Substitutions in a minibinder against a bacterial endonuclease/exonuclease/phosphatase domain

The target is a bacterial endonuclease/exonuclease/phosphatase domain-containing protein, or possibly one domain of it. Its binding site is built mostly from loops and mixes hydrophobic patches with acidic and basic residues.

Target sequence: MKKVLLYLFTLLFSTNVVFAKHLDNEMNVMSFNIRMSTKSDGANWWEYRKDLAANVIKFYDVDMFGAQEVLHNQLTDLLDRLPDYGYVGVGREDGKTKGEYSPIFYRKDRFSVVKSGNFWLAEDMNAVGKKGWDAACERVATWAVFKDKESEKEFFFLNTHLDHMGQIARHEGASLVLEQVKQLAGNLPVIVTGDFNAVPTDDPIKVLTDEKDLRHLTHTRTLAPLCYGPEWTFHDYGRVPLDERVWIDYIFIKGNIKVLRHGVLTESLGNLYPSDHCPVISRLLVQ

The starting design is a helical minibinder of 94 residues: RSEMKRILRQMRNSGSSLYRIHFYKLRRDLDPDGTVDDEEFDAFMRRLYAAGDDSDDDDADDELLDEYVDELIDLFDIDEDELEEEMEFFARHG

Here is the predicted structure of the unmutated complex.
Amino acid sequence: MKKVLLYLFTLLFSTNVVFAKHLDNEMNVMSFNIRMSTKSDGANWWEYRKDLAANVIKFYDVDMFGAQEVLHNQLTDLLDRLPDYGYVGVGREDGKTKGEYSPIFYRKDRFSVVKSGNFWLAEDMNAVGKKGWDAACERVATWAVFKDKESEKEFFFLNTHLDHMGQIARHEGASLVLEQVKQLAGNLPVIVTGDFNAVPTDDPIKVLTDEKDLRHLTHTRTLAPLCYGPEWTFHDYGRVPLDERVWIDYIFIKGNIKVLRHGVLTESLGNLYPSDHCPVISRLLVQ
Amino acid sequence: RSEMKRILRQMRNSGSSLYRIHFYKLRRDLDPDGTVDDEEFDAFMRRLYAAGDDSDDDDADDELLDEYVDELIDLFDIDEDELEEEMEFFARHG
Repeated sequence: MKKVLLYLFTLLFSTNVVFAKHLDNEMNVMSFNIRMSTKSDGANWWEYRKDLAANVIKFYDVDMFGAQEVLHNQLTDLLDRLPDYGYVGVGREDGKTKGEYSPIFYRKDRFSVVKSGNFWLAEDMNAVGKKGWDAACERVATWAVFKDKESEKEFFFLNTHLDHMGQIARHEGASLVLEQVKQLAGNLPVIVTGDFNAVPTDDPIKVLTDEKDLRHLTHTRTLAPLCYGPEWTFHDYGRVPLDERVWIDYIFIKGNIKVLRHGVLTESLGNLYPSDHCPVISRLLVQ
Repeated sequence: RSEMKRILRQMRNSGSSLYRIHFYKLRRDLDPDGTVDDEEFDAFMRRLYAAGDDSDDDDADDELLDEYVDELIDLFDIDEDELEEEMEFFARHG
């Protein structure tokens, strides 16, 4: 009797270590400007950091992410390293493979795409590859309605990258995002990721988050009871001094979504970084 | 040359919050080996951003931007065609 009871205690203690990835409806969402591949980045050229970038995504159990500055070769490099993921998105120059994508990647075993599309941040949003207003380059938004196969719930996801130079383009681009979210998402819960090239006090963020606008979005960090990481998202491979770093990468939500955590990931292997931006992550519960 | 002046005007008009991003991104493209003094480049960038106020004299502004192009050529010891290529890259991918 005593030996059998000891074995039962040992068995009970030895089986209670189950590392659960997540509960029903919870998901890890990331925004990740991966920095376009260019040899001028030297020791941080994409060819040297692509494994690190993909491993950050895998290690943090990211269920869905919006990426920015993704060239076609970087898209294929990510798909090769992330075989459990699908994507939607197009190149900003031609609506196919040329130029930077703003793609959405998602776990194929968990999510299905109900519908998807792209539009340009421009006066004519349907003119493929057109620069908008005072923008320095073409800017594309990628969107999809996803169905979570585990919960049967649907939600809207949009990913974009606002212009780094044009002030009018950032303002009008932010307003166009709100308009398109309203048109395309209807009453679905909304997730928006991106590099907005704007700090929290800048005009494009004020446009997106103005509570007087019924279309307004909410930055997930303001809702999270648990926040991790620094108050900046751009560091130029660590070269920007700590007191000069700024926050320009965001996850926004609207509708029936609970925010459980928010993080800014500062991973590096010495002087090798996943990107010149930090990945931004939120754990969300779509209700 | 007119393209480079257009890009400098865009940077100046982009807002002060992006100054640090533009400084470090442009610096890494023009001087990947880090041979130019940070304080010299920062002084140039401050003058560029300070000059972007309410000017009624478009010809004087155009001449000022010509001088800034020449200063970048001298500061980074770069020929004009190479500078234009790097600035166009920054405009498309910065």

Binder helix 1 lies against target M165, helix 2 runs from target H164 across F234 toward D236 and E244, and helix 5 reaches target M36 and T38. None of these binders has been made or assayed, so all structures and binding effects are predictions. Each round alters the reference, meaning the best design so far, and is compared with it.

Round 1 makes the substitution G94Q, which roughly matches the reference in predicted binding. The terminal glycine only grazes target H164. Glutamine rests against it and adds backbone hydrogen bonds with target R139 and H161, while binder F90 loses its backbone hydrogen bond to H164. The exchange brings no clear benefit, and glycine stays.

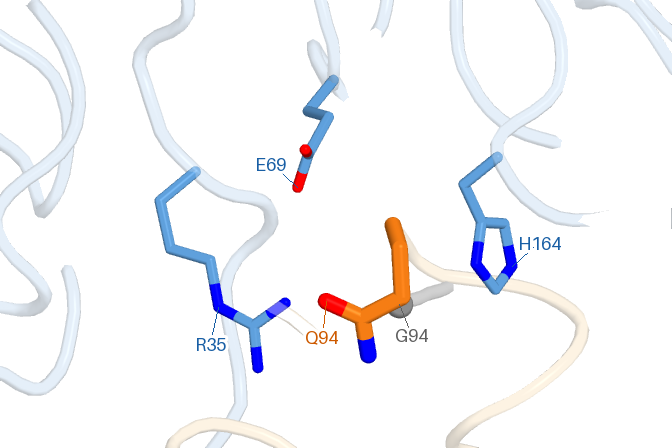
G94Q near target R35, E69 and H164, with the old residue in gray, the new in orange and the target's residues in blue. Dashes in these pictures mark polar contacts in a single prediction; the text goes by what most predictions agree on, which may be fewer bonds.

In round 2, the R28K variant is predicted to bind worse and is dropped. On helix 2, the arginine forms salt bridges with target D236 and D276, despite the nearby positive charges of target R35 and R239. Lysine keeps D236 but trades D276 for target D41. It may suffer the same repulsion while engaging the acids less well than arginine's broad guanidinium group.

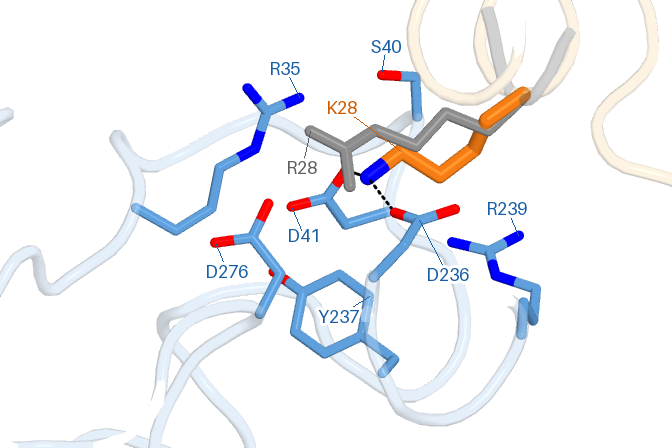
R28K among target R35, D41, D236, R239 and D276.

Round 3 tries D29L, which according to the model likely enhances binding. This helix 2 position lies at the rim, where aspartate brushes target R35 and S40 and leucine brushes only S40. Nearby, binder R28 gains a salt bridge with target D41, and binder H22 gains a hydrogen bond to target H164. The benefit may be indirect, perhaps because an uncharged residue with good helix propensity settles its neighbors. D29L enters the reference.

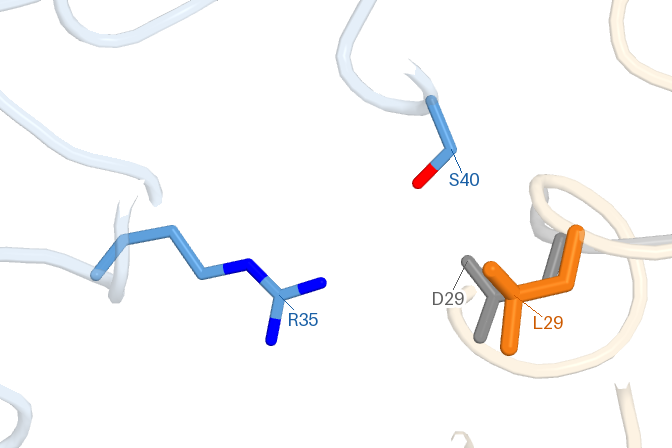
D29L beside target R35 and S40.

Given S17M and L29H in round 4, the model expects greatly diminished binding. In the loop before helix 2, methionine retains the serine's contact with target V199 but loses its hydrogen bond to target D202. Histidine forms hydrogen bonds to target R35 and S40 that leucine lacks. The lost loop bond and a polar group at the rim could both be costly, but their effects cannot be separated here. Neither is kept.

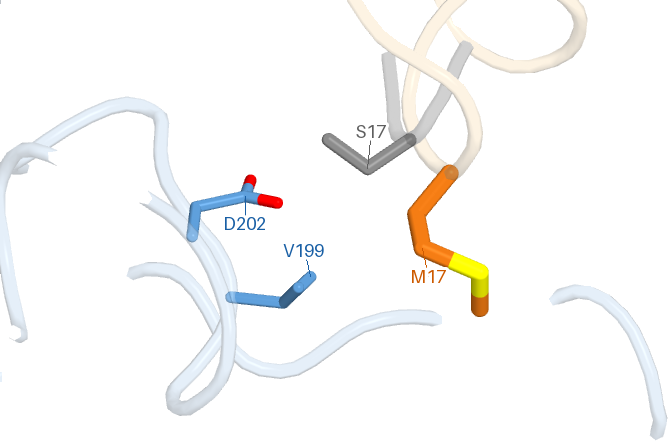
S17M beside target V199 and D202.

Round 5 brings K25V, which is predicted to underperform the reference. Both side chains lie against target F234 from helix 2, and valine removes a positive charge close to target R35. However, binder H22 loses a hydrogen bond to target H164. A long side chain may support this stretch of the interface better than a short one, and lysine remains.

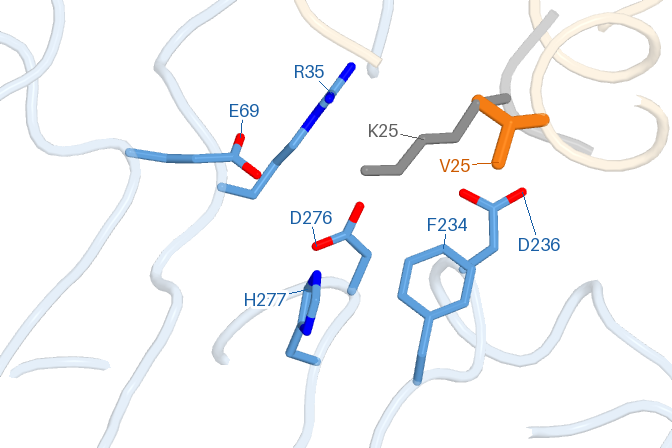
K25V with target R35, E69, F234 and D236.

The variant of round 6, K25A with A91M, binds worse in the model and is discarded. Alanine gives up the lysine's contact with target F234. On helix 5, methionine meets target A136 and M165 in place of a backbone hydrogen bond to target H164. The result fits a need for length at position 25, although A91M may share the responsibility.

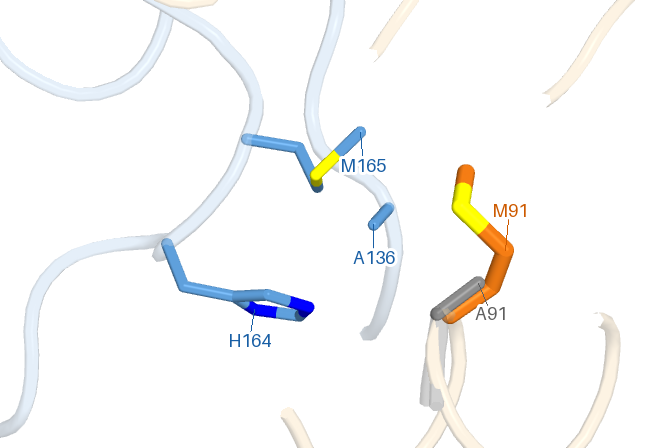
A91M near target A136, H164 and M165.

Round 7 pairs M45R with A51S, and the model indicates that binding likely diminishes. Neither helix 3 position has a lasting target contact beforehand. The arginine now makes a salt bridge with target E244, while the serine stays clear of the target. Elsewhere, binder S14 loses its contact with target M165, and binder H22 a hydrogen bond to target H164. These losses may outweigh the new bridge, and the pair is set aside.

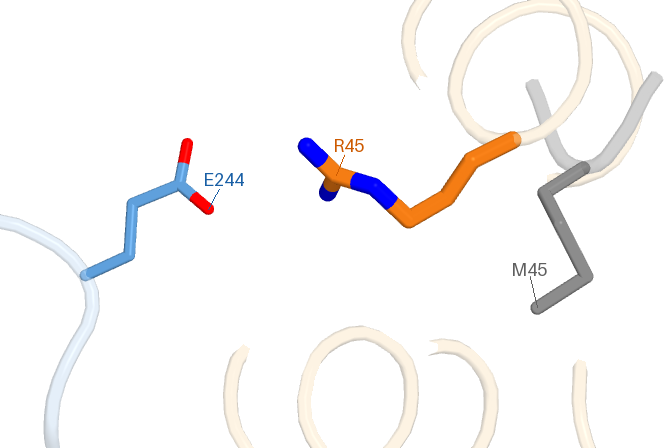
M45R and target E244.

With R20I and R28P in round 8, the expected binding is essentially unaltered. Isoleucine exchanges a salt bridge with target E244 for packing against target V240 and E244. Proline gives up the salt bridges of binder R28, but binder K25 takes over the one to target D236. That compensation, with less positive charge at position 28, may offset the loss, though the contacts do not explain why helix 2 tolerates proline. The reference is unchanged.

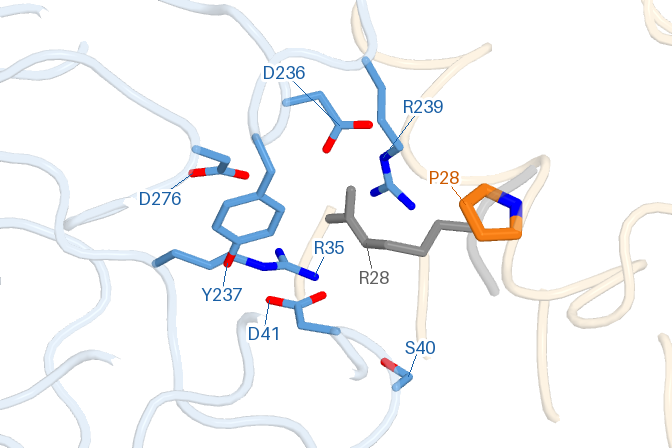
R28P among target D41, D236, R239 and D276.

The substitution in round 9, F89R, falls below the reference in predicted binding. The phenylalanine on helix 5 lies against target M36 and T38, whereas arginine finds no stable partner. A positive charge plausibly suits this small uncharged patch poorly, especially with target R35 next door. Phenylalanine is retained.

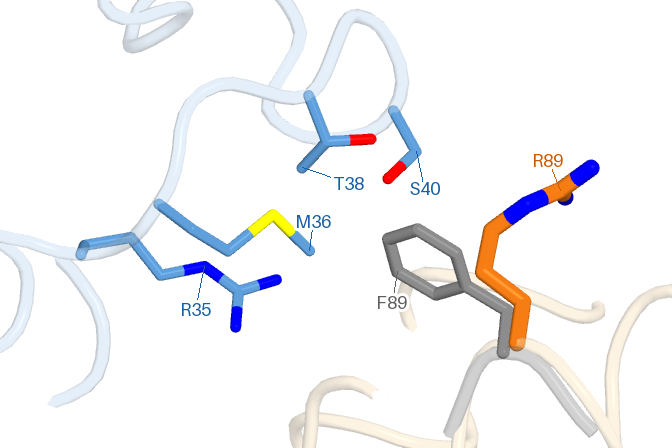
F89R near target R35, M36, T38 and S40.

In round 10, the I21V variant shows no real gain or loss in modelled binding. Isoleucine on helix 2 touches target F234, V246 and I248, while valine, one carbon smaller, reaches only F234. This suggests that the outer contacts in this hydrophobic patch contribute little. The reference keeps isoleucine.

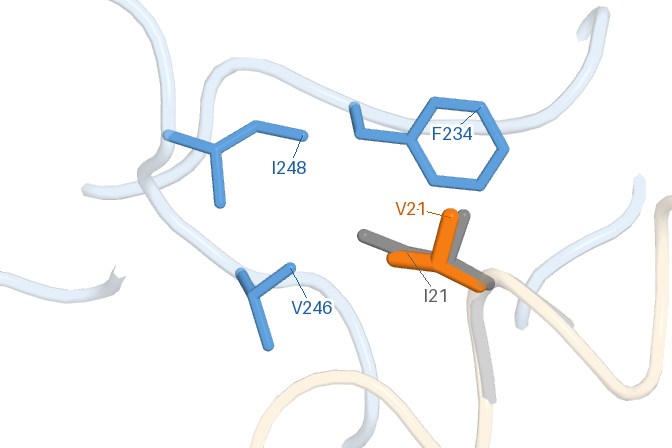
I21V with target F234, V246 and I248.

Round 11 tries F89V, which by the model's account likely has little effect on binding. Valine loses target T38 and only skims target M36, while binder H93 and G94 gain contacts with target E100 and R139, respectively. Since the ring is dispensable, the penalty for arginine probably reflects its charge or length more than lost packing. F89V is not carried forward.

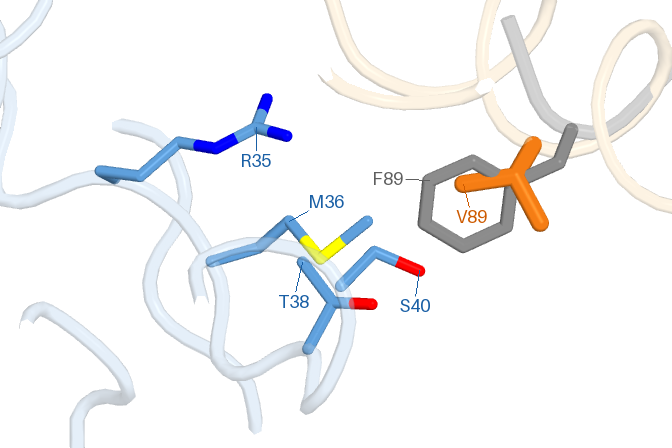
F89V near target R35, M36, T38 and S40.

Given L29K in round 12, the model expects much weaker binding. Lysine presses against target S40 and hydrogen bonds to it, but binder L18 and H22 lose contacts with target H164, and binder F89 leaves target T38. Aspartate, histidine and lysine at position 29 all appear in poorer designs than leucine does. One reading is that polar groups at this rim draw the binder away from a better fit elsewhere. Leucine stays.

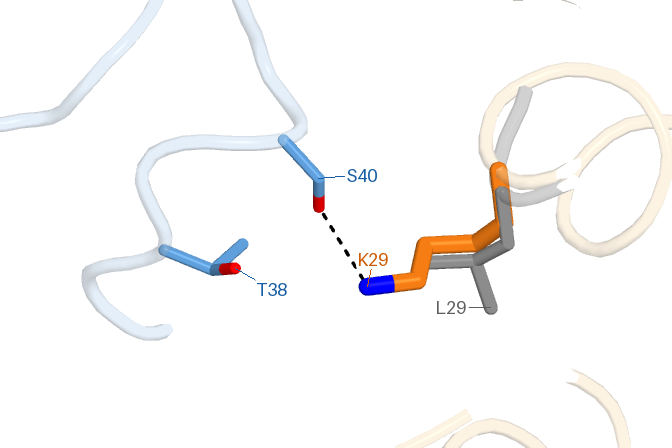
L29K beside target T38 and S40.

Round 13 combines L18M and H22N, and the pair is predicted to outperform the reference. Both sit on helix 2. Methionine keeps the leucine's contact with target N197 but releases target H164, and asparagine keeps only the hydrogen bond to the H164 backbone. Farther along, binder Y24 gains packing and a hydrogen bond with target E244, and binder R28 settles against target D236. The helix may seat better overall, though neither substitution can be credited alone. Both join the reference.

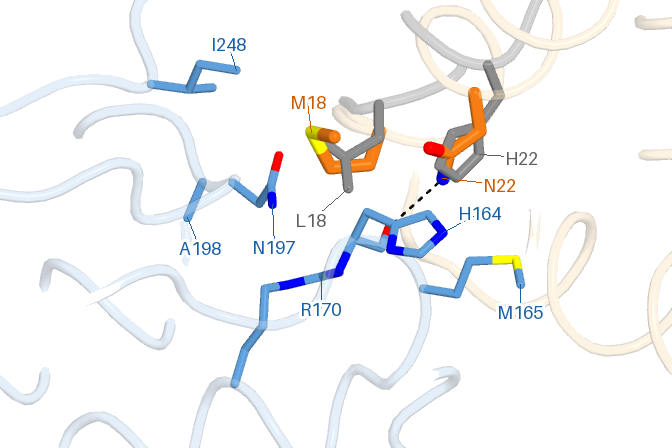
L18M and H22N with target H164, M165, R170 and N197.

The variant of round 14, Q10M with N13D, is computed to bind about as well as the reference. On helix 1, methionine preserves the glutamine's contact with target M165 and adds target A136. Position 13 holds target Q167 through a backbone hydrogen bond, which survives the change of side chain. Neither substitution is adopted.

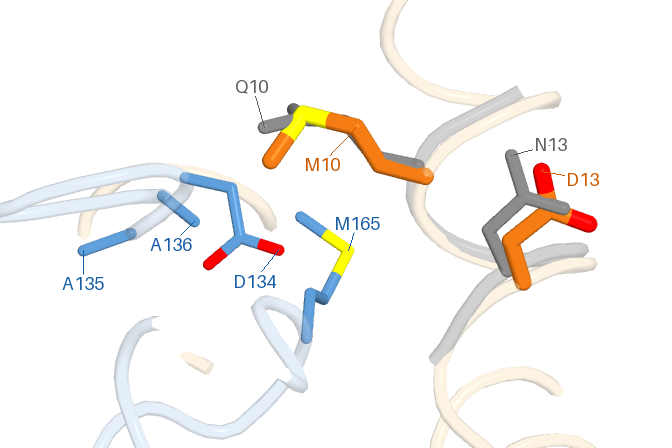
Q10M and N13D with target D134, A135, A136 and M165.

Round 15 takes Q10M alone, and the model suggests that binding is likely unaffected. The added contact with target A136 appears again without evident benefit. Comparison with the previous round implies that N13D is also close to neutral. Glutamine remains.

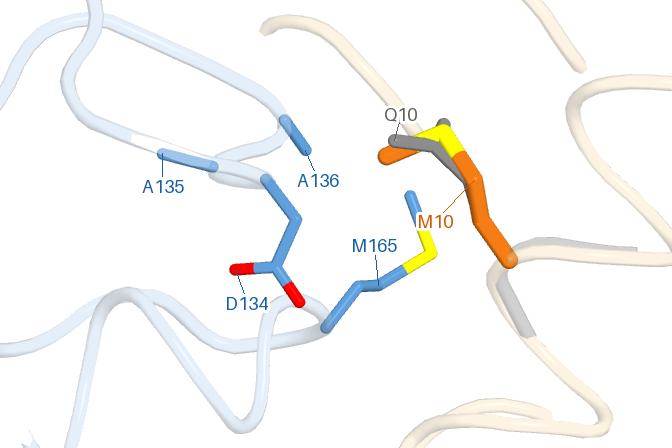
Q10M with target D134, A135, A136 and M165.

With S17A in round 16, binding is expected to diminish. Alanine still touches target V199 but lacks the hydroxyl that hydrogen bonds to target D202, and binder Y24 loses its packing against target E244. Methionine at this position also forfeits the D202 bond, so the hydroxyl is probably what matters. Serine is kept.

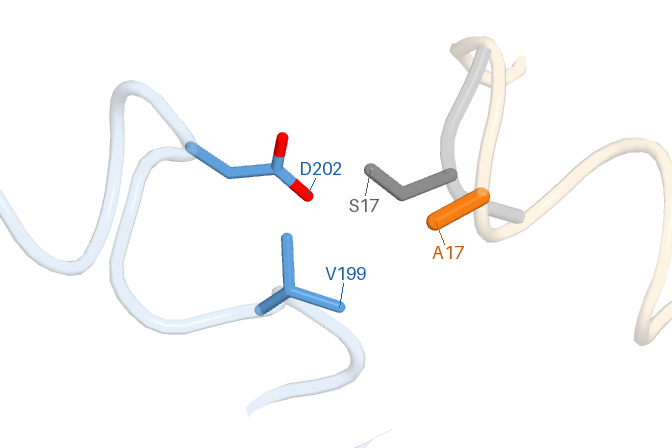
S17A beside target V199 and D202.

The best design overall is that of round 13, carrying L18M, H22N and D29L. It is predicted to bind far better than the start, and its interface is modelled with confidence.

Final sequence: RSEMKRILRQMRNSGSSMYRINFYKLRRLLDPDGTVDDEEFDAFMRRLYAAGDDSDDDDADDELLDEYVDELIDLFDIDEDELEEEMEFFARHG

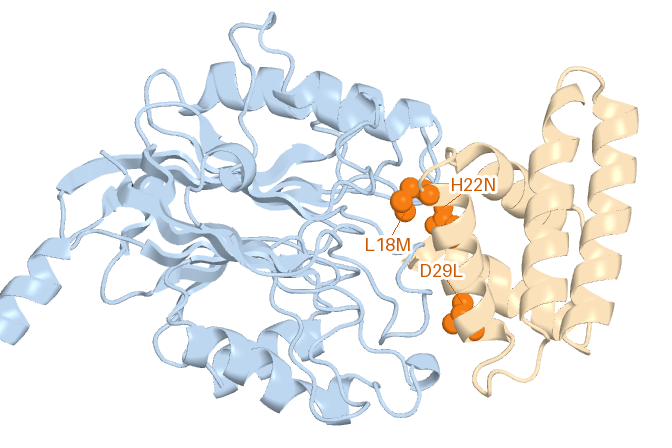
The final complex, with the target in pale blue, the binder in pale orange and the side chains from L18M, H22N and D29L as orange spheres.

For this target, the predictions favor a binder anchored along helix 2 and the loop before it. Position 17 is best served by a hydroxyl for target D202, position 21 by a branched hydrophobe for target F234, and position 25 by a long side chain such as lysine. Binder M18 and N22 are favored as a pair, facing target N197 and the H164 backbone, while binder Y24 covers target V240, P241 and E244. At position 28, arginine suits target D41, D236 and D276 and is preferred to lysine, although proline is tolerated alongside R20I. Position 29 favors leucine even though it hardly meets the target. On the flanks, helix 1 and binder F90 rest on target M165, binder R92 pairs with target E93 and E138, and position 89 accepts a large or small hydrophobe.

The predictions argue against charged or polar residues at position 29, arginine at 89, short side chains at 25 and removal of the hydroxyl at 17. They also give no reason to add peripheral hydrogen bonds or salt bridges at the expense of contacts the binder already makes.